Biochemist: The target is a DUF6984 domain-containing protein from Stenotrophomonas.

Target sequence: MSDESRLHDHECRRFLDPEEKGLVTVLIDKAGQLNLPTGWLDRVQVIPLDDGGMGSLRFLPLMKRERRMGRQAAEVCFVDDDGVGVIVTLNLDEDDFPFELDVWKTNFQPLVHGLKVP

Starting nanobody, numbered sequentially: QVQLVESGGSLVQPGGSLRLSCAASGRTSSIDIMGWFRQAPGKEREFVAAIDLSSGNTNYADSAKGRFTLSRDNTKNTVYLQMNSLKPDDTAVYYCAALTGDRKGLRALYFDYWGQGTQVTVSS

This is the structural model for those sequences.
Amino acid sequence: MSDESRLHDHECRRFLDPEEKGLVTVLIDKAGQLNLPTGWLDRVQVIPLDDGGMGSLRFLPLMKRERRMGRQAAEVCFVDDDGVGVIVTLNLDEDDFPFELDVWKTNFQPLVHGLKVP
Amino acid sequence: QVQLVESGGSLVQPGGSLRLSCAASGRTSSIDIMGWFRQAPGKEREFVAAIDLSSGNTNYADSAKGRFTLSRDNTKNTVYLQMNSLKPDDTAVYYCAALTGDRKGLRALYFDYWGQGTQVTVSS
């Protein structure tokens, strides 16, 4: 069955898990000064993107608003459990709030266990 | 510049199969990844499948895994999407896309060139 409810129009929102929080923290630090509300990392919700199991996430705004992709702010790399490199990029919207976490495994395959803090 | 031309979209019954083709022309040596996206009425354009042209590695959306197969013919710069066990939910315009830049990811915003789209309709 095609699960249309898991596509962009049907949100499966959740909070970040501890590994994701660690990774996002590293990326925020590399990006420099972002004016995020106090406690943003614990309050933000994400929607997993259907990228074939590589772990990309859409960050939801704390208050509903129209958003567009702005710029790439930072990237980091880690090595997956199968020895393959993974590139993770923090993209911001036009207001400089986190918009997407883009995850690219360099052999195009799913992550073995999930995101890691480099 | 790169031009992409899709073909093969059609009306089929549920459970049927279709094969989409995308032929690339122009400065095709610059293409790193070719892929397929689809857009149903009232929905965002969504990822379906992609292939790294140098390695042959493929990646599929969960909605496509086990039913769709992406392959290539590099002698003509053509990729194929074999779609089996089609469902009404697969009804959409299917777009071929090419990634030529250094940007990372399989989000539509990273793909530099797009075809005109080919309509796939699955209905009884």

Structures and outcomes alike come from computation, not from experiment.

Biochemist: The first mutant changes the binder's CDR3: K to T at position 104, L to R at 106 and R to K at 107. K104 touches target W104, L106 touches target M54 and F108, and R107 forms a salt bridge with target E100. Can I order it without worrying about losing binding?

Structural biologist: No, predicted binding drops, and no reliable pose emerges. Putting a charge against two hydrophobic side chains at 106 may be costly, but any of the mutations could contribute.

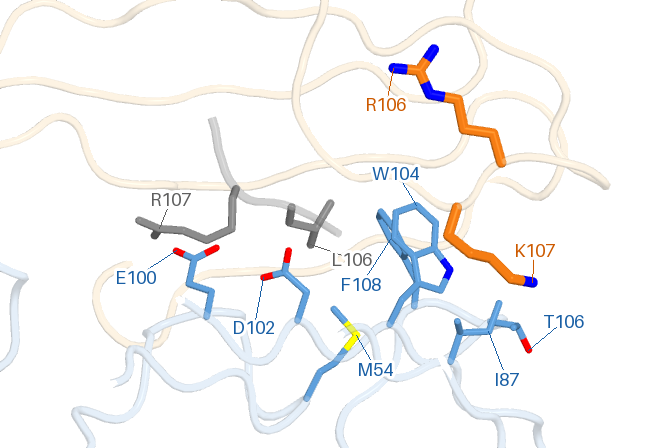
R to K at position 107 and L to R at 106, overlaid on the template's pose near target M54, E100 and F108, with old side chains gray, new ones orange and target residues blue. Dashes in these pictures mark polar contacts in a single prediction; some don't hold up in repeat predictions, and the text doesn't count them.

Biochemist: Take K to L at position 104 alone, against target W104. I claim it binds about as well as the template, still our starting design. True or false?

Structural biologist: False; it is predicted to bind worse, with no dependable pose. Leucine seems a reasonable partner for tryptophan, so the contacts don't explain this.

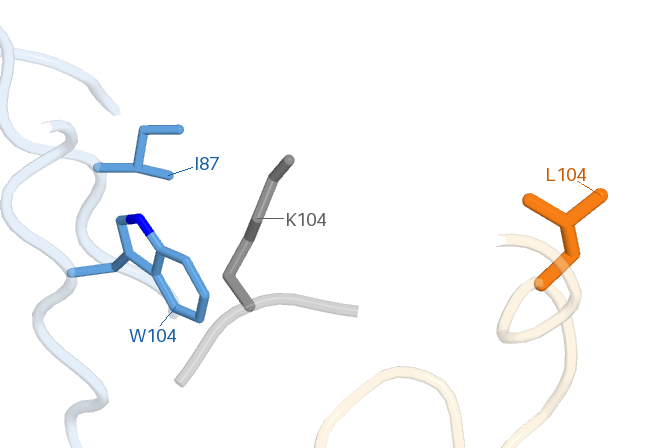
K to L at position 104, overlaid on the template's pose beside target I87 and W104.

Biochemist: Does L to W at position 106 with R to W at 107 improve binding? L106 lies against target M54 and F108, R107 against target L49 and E100.

Structural biologist: No, predicted binding is weaker and the placement uncertain. Two tryptophans may be too bulky, and neither can replace the salt bridge.

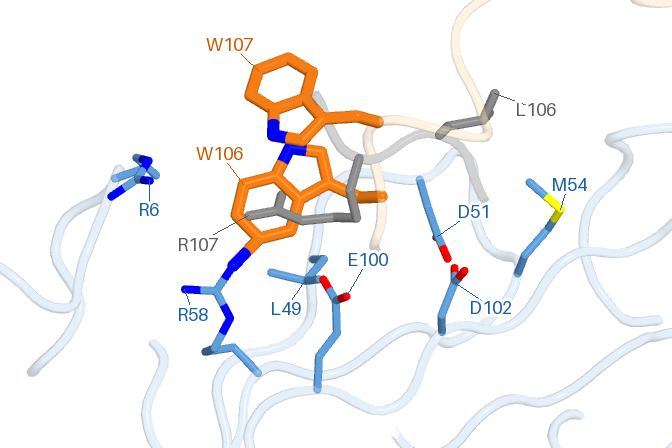
L to W at position 106 and R to W at 107, near target L49, M54 and E100.

Biochemist: Next, T to S at position 58 in CDR2 and L to K at 109 in CDR3. T58's backbone hydrogen-bonds to target Q109, and L109 touches target M69. Is this mutant worse?

Structural biologist: No, it is predicted to be better and becomes the template. S58 keeps the backbone bond, K109 forms salt bridges with target E100 and D102, and binder R107 also pairs with target D102. Positive charge plausibly suits this acidic patch, though neither mutation is isolated.

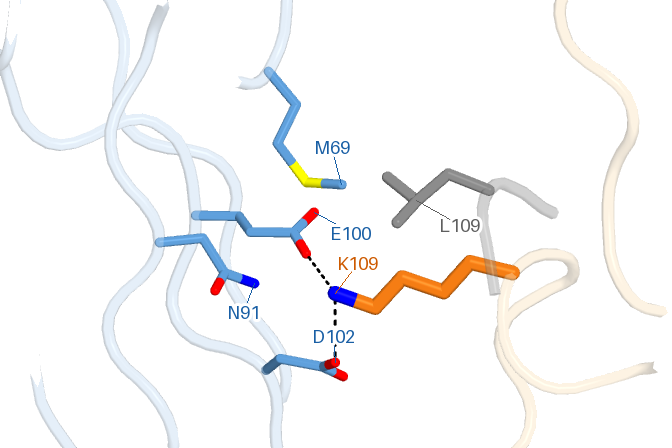
L to K at position 109, with target M69, N91, E100 and D102.

Biochemist: Is binding gained or reduced with S to D at position 55, R to I at 103 and K to L at 104? S55 has no steady contact, R103 pairs with target E75, and both R103 and K104 touch target W104.

Structural biologist: Greatly reduced in the prediction, with no credible pose. Leucine at 104 is a suspect, having already fared poorly alone.

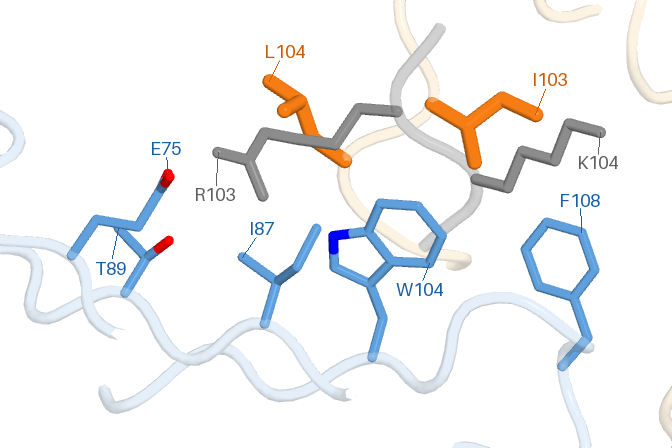
R to I at position 103 and K to L at 104, near target E75, W104 and F108.

Biochemist: Can I safely order just R to L at position 103, where arginine meets target E75 and W104?

Structural biologist: Yes, predicted binding holds steady. Leucine rests against target W104 and F108, perhaps making up for the lost salt bridge with hydrophobic contact. The template keeps R103.

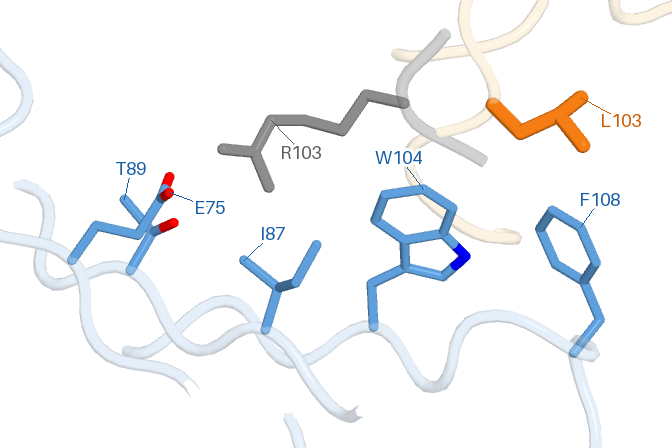
R to L at position 103, with target E75, W104 and F108.

Biochemist: CDR2's A50 only grazes target F108. True or false: A to Y at position 50 binds about as well as the template.

Structural biologist: False; predicted binding is far worse, and the pose is unresolved. There is probably no room for a large ring there.

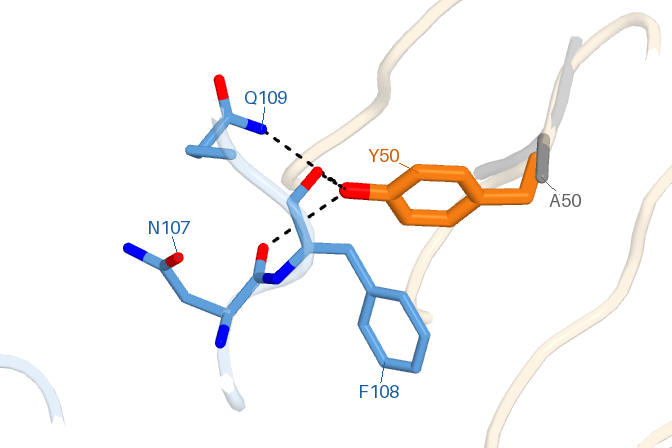
A to Y at position 50, near target N107, F108 and Q109.

Biochemist: Does K to P at position 104 with K to S at 109 help? K104 touches target W104 and bonds to it through the backbone, while K109 pairs with target E100 and D102.

Structural biologist: No, it is expected to bind worse. Proline still touches the tryptophan but loses the hydrogen bond, and serine makes no lasting contact, probably being too short. Either loss could matter.

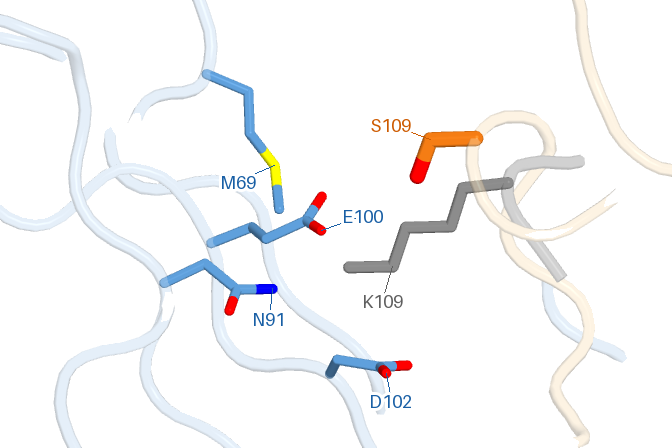
K to S at position 109, with target M69, N91, E100 and D102.

Biochemist: G105 in CDR3 brushes target W104, and L106 sits against target M54 and F108. Is G to E at position 105 with L to R at 106 worse than the template?

Structural biologist: Yes, far worse in the prediction, with no trustworthy pose. Both put charges beside hydrophobic target residues, which is likely unfavorable.

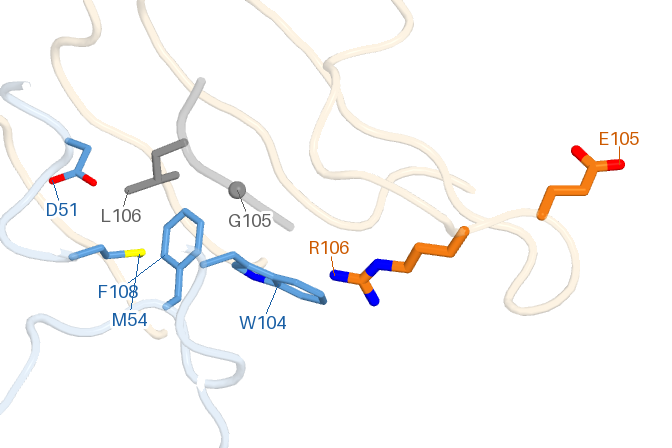
G to E at position 105 and L to R at 106, overlaid on the template's pose near target M54, W104 and F108.

Biochemist: And G to F at position 105, from that same light touch on target W104: is binding gained or reduced?

Structural biologist: Gained, by a large predicted margin, so this becomes the template. The ring nestles against target I87, T89, D102, V103 and W104, apparently covering strand surface that glycine leaves bare. Binder K109 gains a hydrogen bond to target N91 and loses its salt bridge with target E100, while binder S58 and K104 lose their backbone bonds.

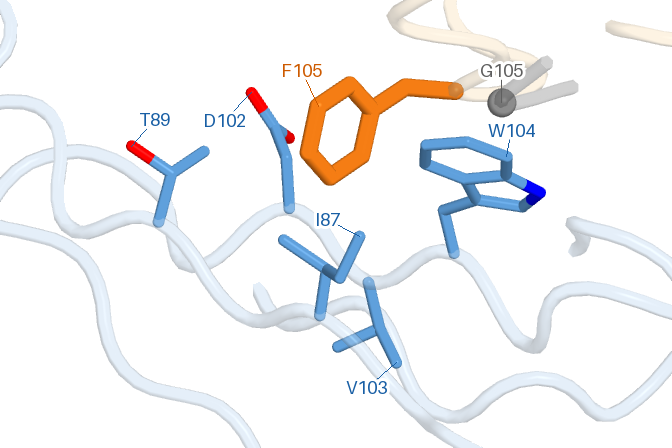
G to F at position 105, with target I87, T89, D102, V103 and W104.

Biochemist: Can I order N to L at position 59 with K to I at 104 without losing binding? CDR2's N59 touches target G52 and F108, hydrogen-bonding to the latter's backbone. K104 touches target W104 and F108.

Structural biologist: No, predicted binding falls sharply and the pose is uncertain. Leucine's side chain cannot make that hydrogen bond, though the isoleucine may also hurt.

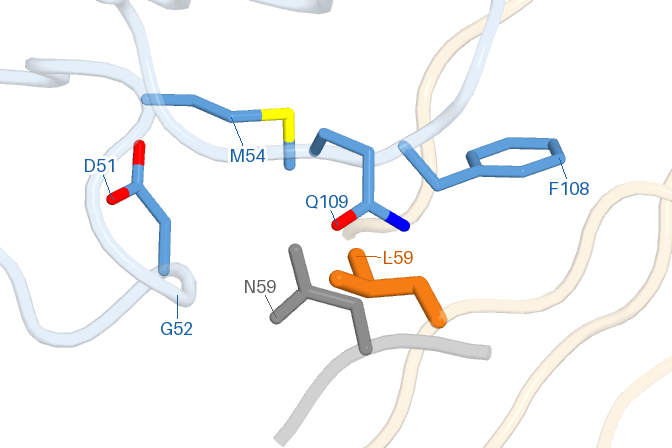
N to L at position 59, near target G52 and F108.

Biochemist: S58 now skims target F108 and Q109, and CDR3's Y110 touches and hydrogen-bonds to target D102. I claim S to L at position 58 with Y to R at 110 matches the template. True?

Structural biologist: False; it is predicted to be far worse, without a convincing pose. Arginine might seem suited to an aspartate, but tyrosine's shape may matter more. The leucine's part is unknown.

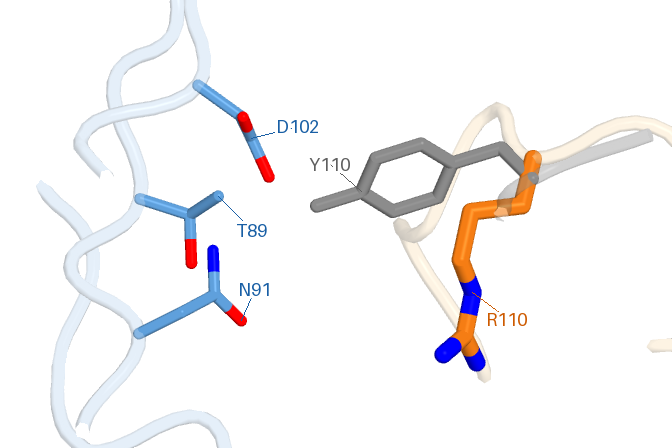
Y to R at position 110, overlaid on the template's pose near target T89, N91 and D102.

Biochemist: Do S to G at position 58, D to Y at 102 and F to G at 105 improve binding? Binder S58 skims target F108 and Q109, binder D102 grazes target W104, and F105 covers the strands around target I87.

Structural biologist: No, predicted binding is much weaker and the pose shifts. G58 makes a backbone bond to target Q109, Y102 finds no steady partner, and G105 only brushes target W104 and F108. Losing the ring probably matters most, given what adding it alone does.

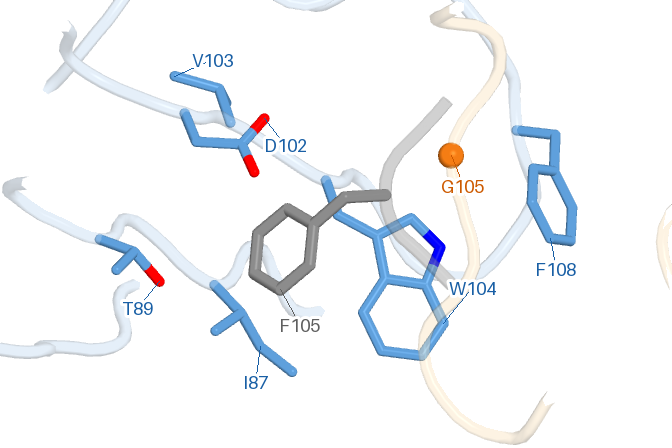
F to G at position 105, with target I87, T89, V103 and W104.

Biochemist: Is N to F at position 59 with K to I at 104 worse? N59 bonds to the backbone of target F108, and K104 touches target W104 and F108.

Structural biologist: Yes, predicted to be far worse, with no reliable placement. The hydrogen-bonding amide is gone again, but so is the lysine, so the cause stays ambiguous.

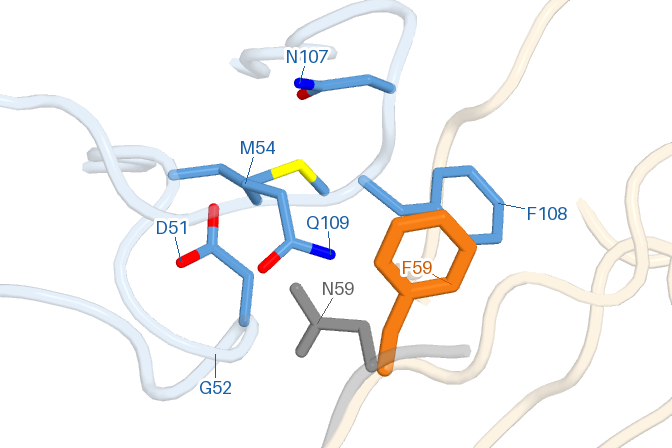
N to F at position 59, overlaid on the template's pose near target G52 and F108.

Biochemist: Consider S to I at position 58, F to H at 105 and Y to F at 110. S58 skims target F108 and Q109, F105 covers the target's strands, and Y110 bonds to target D102. Gained or reduced?

Structural biologist: Reduced in the prediction, with a shifted pose. I58 makes a backbone bond to target Q109, H105 reaches only target W104, and F110 touches target D102 without the hydrogen bond. A more polar ring at 105 and the missing hydroxyl could both contribute.

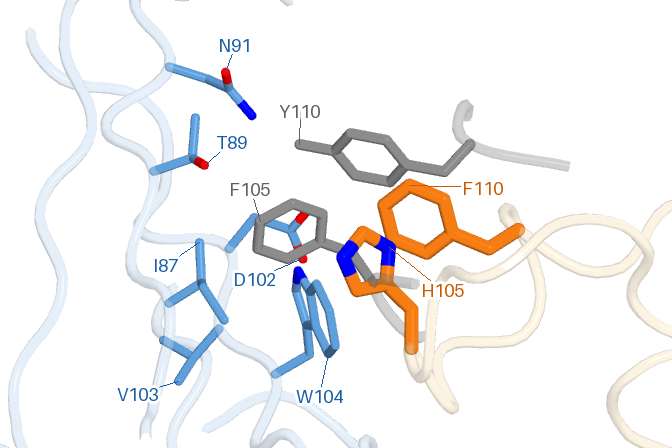
F to H at position 105 and Y to F at 110, with target I87, D102 and W104.

Biochemist: Can I safely order D to Y at position 52, S to D at 58 and K to T at 104? All three original residues meet target F108, S58 only lightly, and K104 also touches target W104.

Structural biologist: No, expect much weaker binding; no clear pose is found. The mutations may disturb the fit around target F108, but their effects can't be separated.

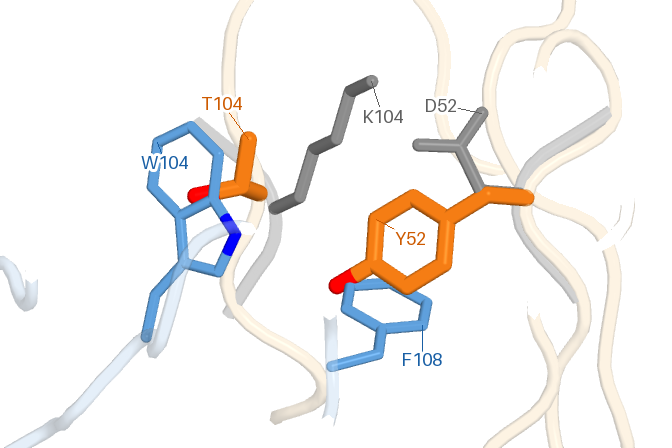
D to Y at position 52 and K to T at 104, overlaid on the template's pose near target W104 and F108.

Biochemist: Take D to N at position 52, K to F at 104 and K to Y at 109. D52 touches target F108, K104 touches target W104 and F108, and K109 meets target M69 and N91. True or false: this equals the template.

Structural biologist: False; it is predicted to bind better and becomes the template. N52 only grazes target F108, F104 lies against both target rings, and Y109 rests on target M69. Binder Y110 picks up a hydrogen bond to target N91. Aromatic packing may succeed at 104 where leucine's shape does not, but no single mutation can take the credit.

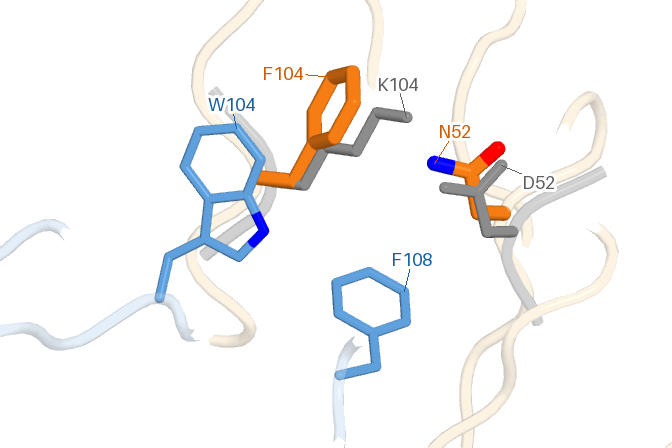
K to F at position 104 and D to N at 52, with target W104 and F108.

Biochemist: Does N to D at position 59 with F to G at 104 improve binding? N59 bonds to the backbone of target F108, and F104 touches target W104 and F108.

Structural biologist: No, predicted binding is far worse, with no dependable pose. Aspartate lacks asparagine's hydrogen-bond donor and glycine removes the ring, so either could be responsible.

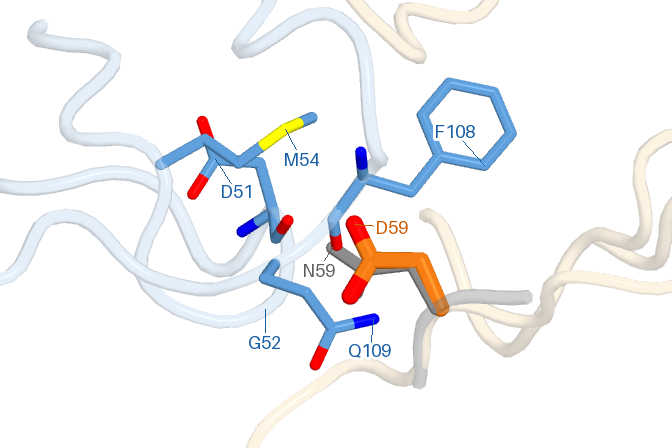
N to D at position 59, overlaid on the template's pose near target G52 and F108.

Biochemist: Which design is best overall?

Structural biologist: The current template, predicted to bind far better than the start. It carries D to N at position 52, T to S at 58, K to F at 104, G to F at 105 and L to Y at 109.

Its sequence is: QVQLVESGGSLVQPGGSLRLSCAASGRTSSIDIMGWFRQAPGKEREFVAAINLSSGNSNYADSAKGRFTLSRDNTKNTVYLQMNSLKPDDTAVYYCAALTGDRFFLRAYYFDYWGQGTQVTVSS

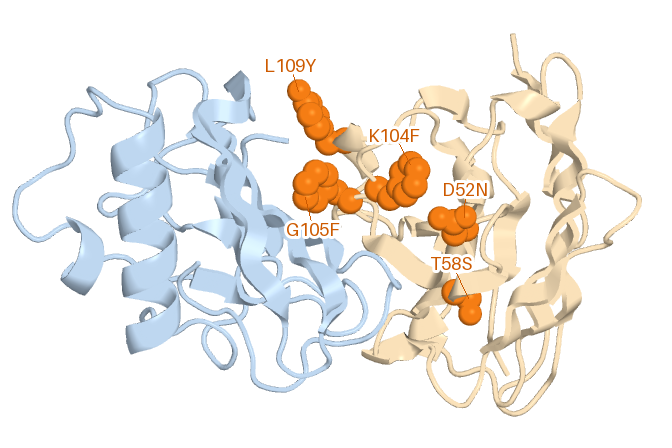
The whole final complex, with the target pale blue, the binder pale orange and side chains that differ from the start as orange spheres.

Biochemist: What does this target want from a binder?

Structural biologist: The predictions favor a hydrophobic, aromatic stretch in CDR3. The clearest case is binder F105, on the strands around target I87, V103 and W104. Beside it, F104 covers target W104 and F108, L106 meets target M54 and F108, and Y109 rests on target M69.

They also favor keeping the polar partners, though these are only changed in combinations: binder N59 for the backbone of target F108, R107 for target E100, and Y110 for target N91 and D102. Binder position 103 tolerates arginine or leucine. The predictions argue against a bulky ring at binder position 50 and leucine at 104, and more tentatively against charge at 105 or 106, paired tryptophans at 106 and 107, and glycine or histidine in place of F105.